The target was imidazole glycerol phosphate synthase subunit HisH from a Chloroflexota bacterium.

Target sequence: MTVIAIVDYGVNNLASVRNAIRAVGGEAQVTADAEVIDRAGGIVLPGVGAAPVGMERLRARGLEAVLRDVIARGTPALGICLGMQLLSEWSEEGDVPCLGILPGSTRLLRGAIKVPQIGWNQVRTRRDLRLWTGIPDNPYFYFVHSYICVPREQEAIAGETEYGESFASAVVSNAVWGTQFHPERSGKMGLCLIRNFVLTCEAAEKSANQPKETRSSGILGAL

Starting minibinder: SSSSEESRRIRRDIAYEIGKIRYEIFNAMDEIDEAIEKLEEMAASGEDSEEAKEKIAQLRHYLAILEILKDELRDIALELLAQ

In silico complex, binder last:
């Protein structure tokens, strides 16, 4: 059973994420222990709140280095809301450097009459990505945010949302996923995305533990 | 039509208010989950274990009610946005 570490850096929403992972058959551990994070088969960086507070809390707990290291080794990672924003290089919110795992920055939403965006909105999905498996195009997800990520690399954009402007509401770069919306609060579509992440973590762990020449060629034709 | 545009605006405004209500429900559920976690620690210690188990069951009942409300509010909001 692959264990997914939910990074506890003193933010809310930890129980909701743990419960969502368990609801789709995954195994999750909420933790601030760097050794547990280092050995995990998957990482979720959750959170709500301001980027400078989030970064201060990661640094105070000594978690920056282990997060960079484990993700650089290819361990699947999912950043949710604030967690997605902290994966970027820099945030306009508080003018602070972030983890620098994903090229790009975050800035305040523009053009919208109501900020923060609160409630359901659609995502125009990039259909060739595993995170959308079993999810139709233009699904609704639950948003609560004032800032958005601006990826420097267009290929990282996995989904876009219109709210006064078009912005990247989901990103994928290698094994790193990011969602501005809260899949753990988005019902069936959100649980489907979380299940896709759990399965990705399980597949990555199995590949790491198998002899190099062992793979199923028959299944590849169905993907 | 301006009447159709006004109707869509009103529906979006109502869905926004529903979204805010759901946000507060999530916050309440998080607080209840935290209380359950502390009660689970008490039950594991063996002291007041029976009382802790009874409170956990009661709080889980309230979570189930909030889950139903949360899902119904989502359905209302999505129906409004579908038009």
């Amino acid at each position: 059973m692959t264990v997914i570490a939910i990074v506890d850096y003193g933010v809310n929403n930890l129980a909701s994420v743990r419960n969502a992972i368990r609801a789709v058959g995954g195994e999750a551990q909420v933790t601030a222990d760097a050794e547990v994070i280092d050995r995990a088969g998957g990482i979720v960086l959750p959170g709500v709140g301001a980027a400078p507070v989030g970064m201060e809390r990661l640094r105070a707990r000594g978690l920056e280095a282990v997060l960079r290291d484990v993700i650089a080794r290819g361990t699947p990672a999912l950043g949710i809301c604030l967690g997605m924003q902290l994966l970027s290089e820099w945030s306009e919110e508080g003018d602070v450097p972030c983890l620098g795992i994903l090229p790009g920055s975050t800035r305040l939403l523009r053009g919208a009459i109501k900020v923060p965006q609160i409630g359901w909105n659609q995502v125009r999905t990039r259909r060739d990505l595993r995170l959308w498996t079993g999810i139709p195009d233009n699904p609704y997800f639950y948003f609560v945010h004032s800032y958005i990520c601006v990826p420097r690399e267009q290929e990282a954009i996995a989904g876009e949302t219109e709210y006064g402007e078009s912005f990247a509401s989901a990103v994928v770069s290698n094994a790193v996923w990011g969602t501005q919306f809260h899949p753990e609060r988005s019902g069936k579509m959100g649980l489907c995305l979380i299940r896709n992440f759990v399965l990705t973590c399980e597949a990555a762990e199995k590949s790491a533990n198998q002899p190099k020449e062992t793979r199923s060629s028959g299944i590849l034709g169905a993907l | 039509s301006s009447s159709s545009e006004e109707s869509r605006r009103i529906r979006r405004d109502i869905a926004y208010e529903i979204g805010k209500i759901r946000y507060e429900i999530f916050n309440a559920m998080d607080e209840i989950d935290e209380a359950i976690e502390k009660l689970e620690e008490m039950a594991a210690s063996g002291e007041d274990s029976e009382e802790a188990k009874e409170k956990i069951a009661q709080l889980r009942h309230y979570l189930a009610i909030l889950e139903i409300l949360k899902d119904e509010l989502r359905d209302i909001a999505l129906e409004l946005l579908a038009q």

All structures and changes in binding described here were predicted by computation, and none was measured.

The first mutant, F26Q in helix 1 of the binder, ranked lower than the starting design, which remained the baseline. F26 had rested against target R185, whereas the mutant could not be placed reliably on the target. An aromatic ring offers arginine a broad, flat surface that glutamine probably could not supply.

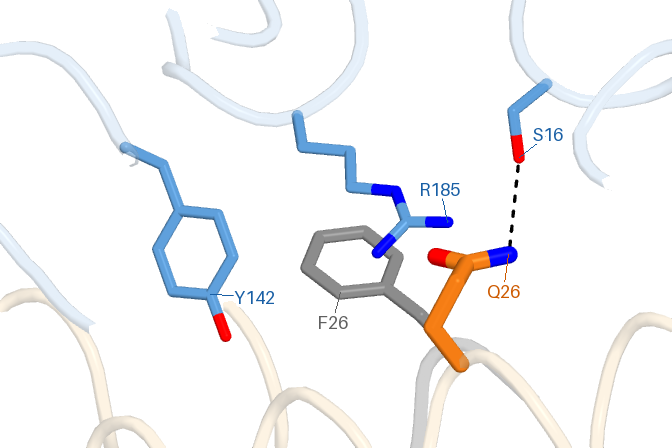
F26Q with target S16, Y142 and R185, showing the old side chain in gray, the new one in orange and target residues in blue. Each close-up shows one of several predicted models, with close polar atoms joined by dashes; the description keeps to bonds found in a majority of the models.

R74F, in helix 2, was predicted to bind far worse. The arginine had lain against target W120, and with phenylalanine the binding mode became uncertain. A rigid, bulky ring may have fitted poorly where a flexible chain could adapt to the tryptophan.

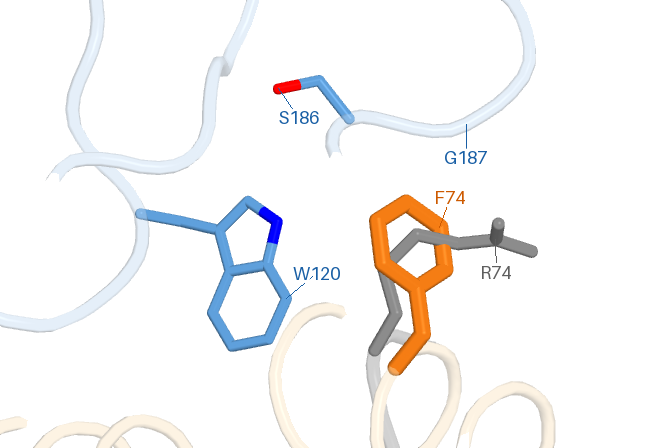
R74F with target W120, S186 and G187.

Y23L, in helix 1, came out ahead in the prediction and became the baseline. Like tyrosine, leucine packed against target V144 and made a backbone hydrogen bond to target Y142. Elsewhere, binder D30 lost its hydrogen bond to target S16 and salt bridge with target R185, and binder D33 lost its hydrogen bond to target N19. The contacts did not explain the gain, although a smaller, nonpolar side chain may have suited the valine better.

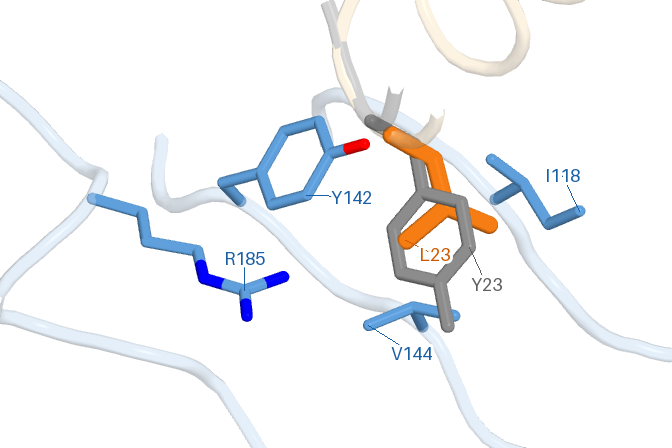
Y23L with target I118, Y142, V144 and R185.

L78S, in helix 2, was a far poorer predicted binder than this new baseline. Leucine had nestled against target W120 and Y140, and the serine mutant yielded no dependable model of the complex. A small, polar side chain presumably left these aromatic rings without a hydrophobic partner.

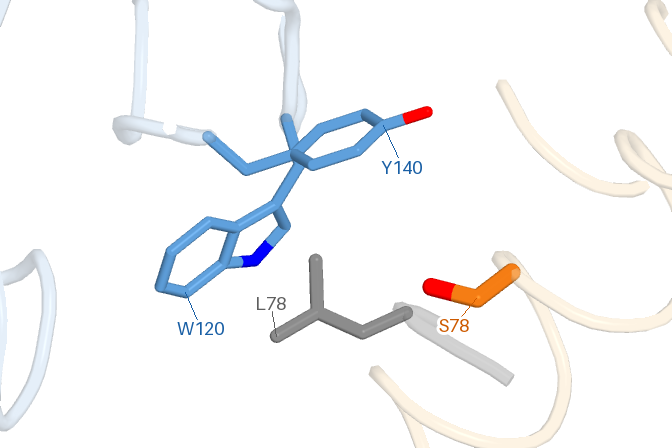
L78S with target W120 and Y140.

The helix 1 edit R22V was expected to enhance affinity greatly, and it joined Y23L in the baseline. Arginine had touched target W120 and Y142, while valine touched only W120. Binder A77 now also met that tryptophan, and binder D30 regained its bonds to target S16 and R185. Exchanging a long, charged side chain for a compact, hydrophobic one may have let both helices settle more closely around W120.

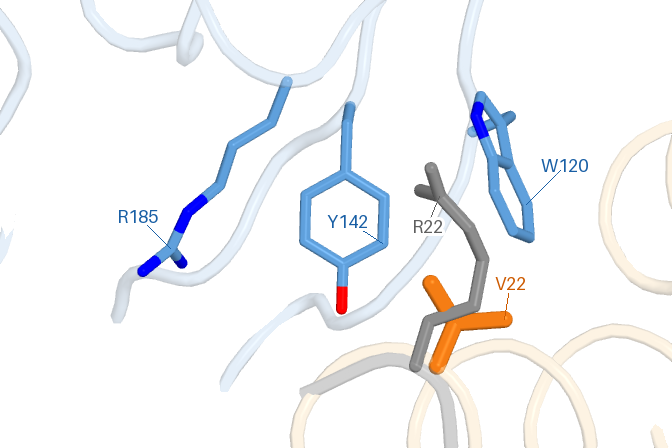
R22V with target W120, Y142 and R185.

D33Y, in helix 1, ranked about level with the baseline and was not kept. Aspartate had contacted target A15. Tyrosine preserved that contact and also packed against and hydrogen-bonded to target N19, so a more extensive interface did not in itself improve predicted binding.

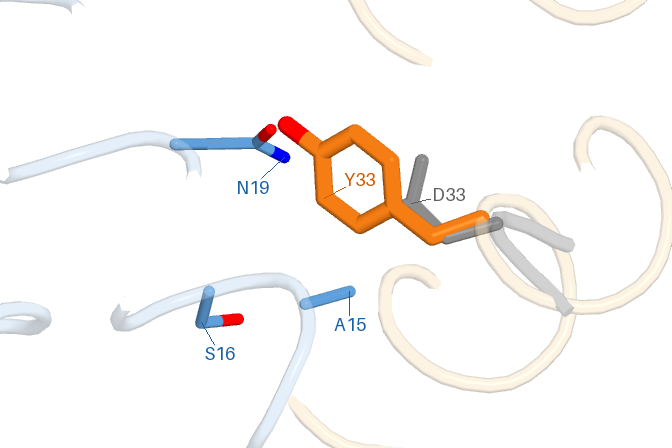
D33Y with target A15, S16 and N19.

R9Q, early in helix 1, left predicted binding essentially unchanged and was set aside. Neither residue engaged the target consistently, which probably made the positive charge dispensable.

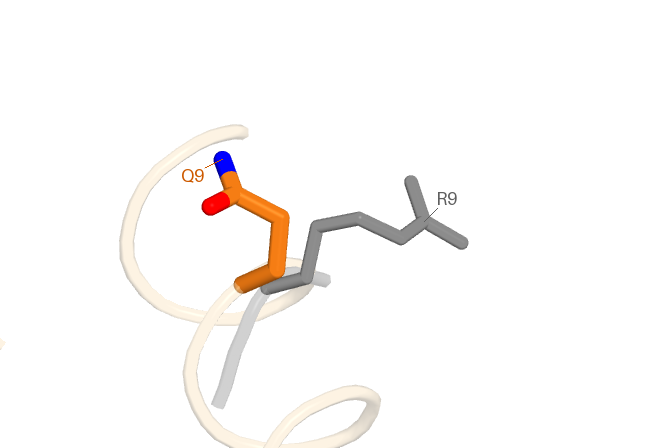
R9Q, with no target residue near enough to be drawn.

The charge reversal E37K, in helix 1, came out neither ahead nor behind, so glutamate stayed. In the baseline it formed a salt bridge with target R18, whereas lysine found no lasting partner. That pairing apparently contributed little, as is common for salt bridges exposed to water.

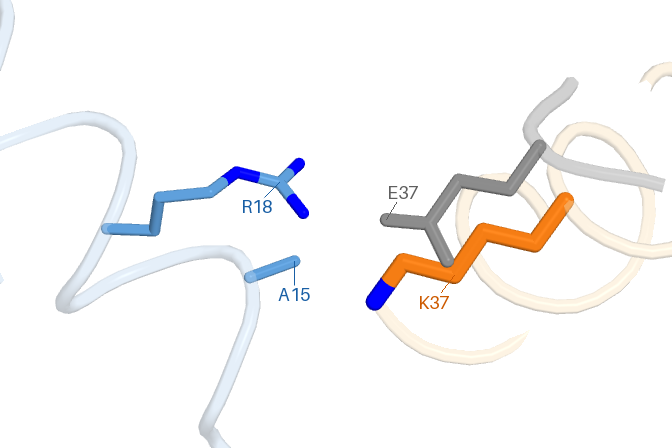
E37K with target A15 and R18.

R74T, in helix 2, was predicted to bind about as well as the baseline and was not adopted. Threonine lay against target W120, as arginine had. This suggested that the R74F penalty arose from the ring's bulk or shape rather than the missing charge, although the two edits were made on different baselines.

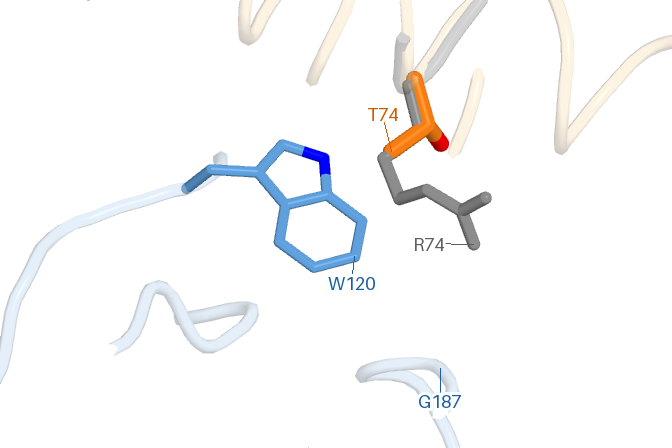
R74T with target W120 and G187.

With S3N, the ranking was about the same and the baseline stood. This exchange of small polar residues near the binder's amino terminus involved no persistent target contact before or after.

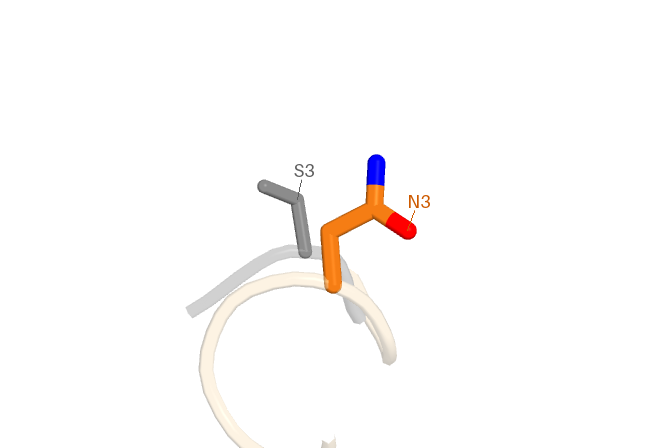
S3N, with no target residue close enough to show.

D30E, in helix 1, was expected to leave affinity much as it was and was not carried forward. Aspartate had bonded to target S16 and R185. The longer glutamate kept a hydrogen bond to S16 but gave up the salt bridge, instead packing against target N13 and A15 and hydrogen-bonding to the target backbone at N13, L14, A15 and S16. Backbone amides at the start of a helix often accommodate a carboxylate, and here they may have offset the lost charge pair.

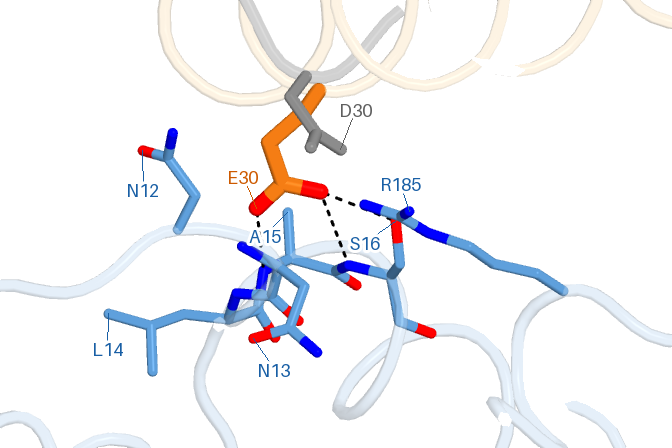
D30E with target N12, N13, L14, A15, S16 and R185.

A43V, late in helix 1, was a comparable predicted binder and was not retained. Neither alanine nor valine stayed in touch with the target, so the added hydrophobic bulk probably had nothing there to cover.

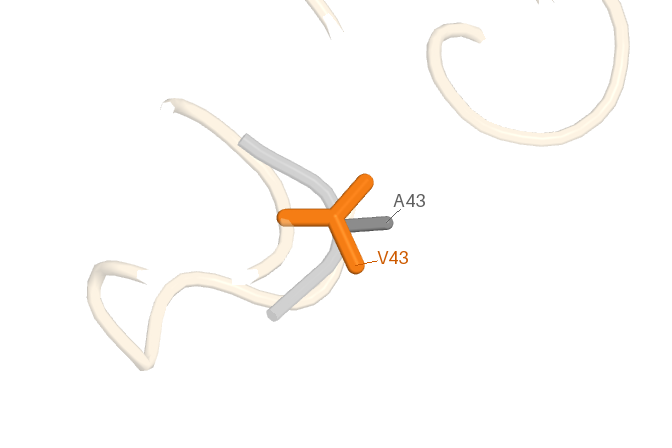
A43V, with no target residue within drawing range.

The conservative helix 1 edit R8K ranked alongside the baseline without replacing it. It preserved a positive charge at a position where neither side chain had a regular partner on the target.

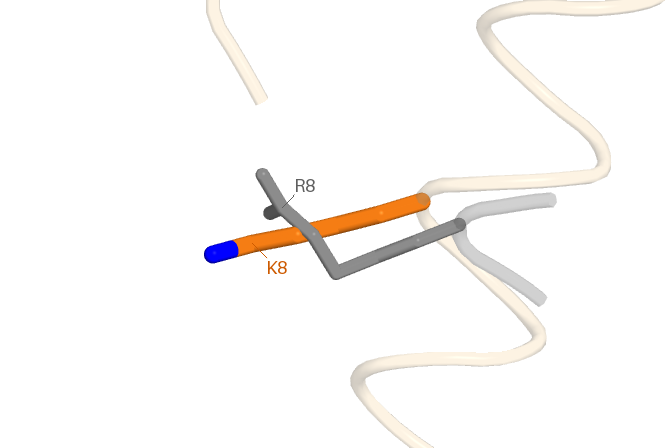
R8K, with no target residue near enough to appear.

N27Q, in helix 1, made no appreciable difference to predicted binding and was dropped. Asparagine had only grazed target R185, and glutamine held no stable contact, suggesting that this marginal interaction mattered little.

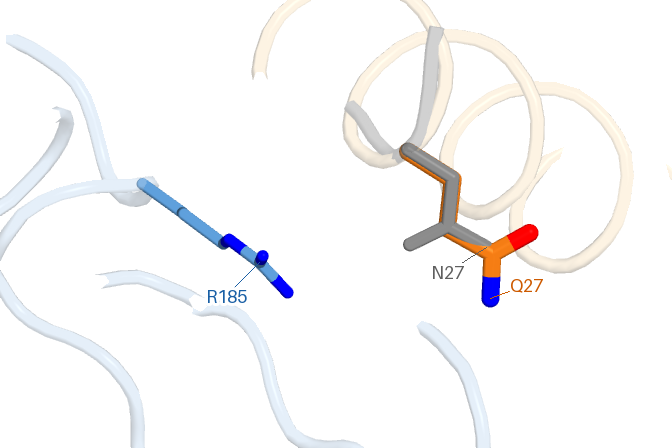
N27Q with target R185.

Y16V, in helix 1, was expected to reduce affinity and was rejected. Tyrosine had packed against target K114 and I118 and hydrogen-bonded to the backbone of target P116, whereas valine merely brushed I118. Binder L23 gained contact with I118, but binder D13, D30 and E37 lost their polar links to target K114, S16 and R18, respectively. The ring's reach and its hydroxyl probably helped hold the helix against this target loop.

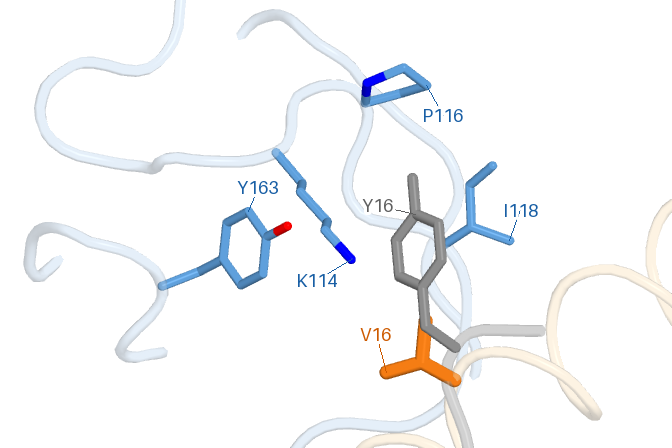
Y16V with target K114, P116, I118 and Y163.

The best design overall carried Y23L and R22V. It was predicted to bind far better than the starting design, and its interface was modelled with confidence.

Final minibinder: SSSSEESRRIRRDIAYEIGKIVLEIFNAMDEIDEAIEKLEEMAASGEDSEEAKEKIAQLRHYLAILEILKDELRDIALELLAQ

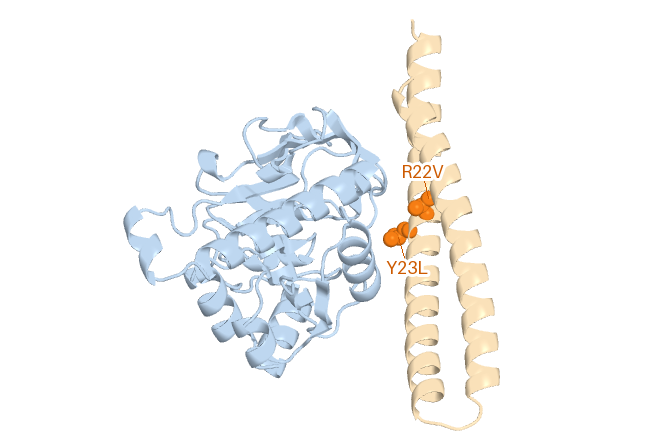
The whole final complex, with the target in pale blue, the binder in pale orange and the side chains changed by R22V and Y23L as orange spheres.

Taken together, the predictions favored hydrophobic cover for target W120 and Y140. Binder L78 and L81 met both rings, while a compact V22, A77 and either arginine or threonine at position 74 lay against W120. Along helix 1, they favored tyrosine at 16 against the target loop from K114 to I118, leucine at 23 beside target V144, and phenylalanine at 26 against target Y142 and R185. Binder D13, G19 and K20 also contacted the target but, like A77 and L81, were never varied. The polar contacts farther along helix 1 were more forgiving, tolerating either acidic residue at 30, tyrosine at 33 or lysine at 37 without predicted gain. The changes to avoid, according to the predictions, were a small polar residue at 78, a bulky ring at 74, and trading the aromatic side chain at 16 or 26 for a smaller or more polar one.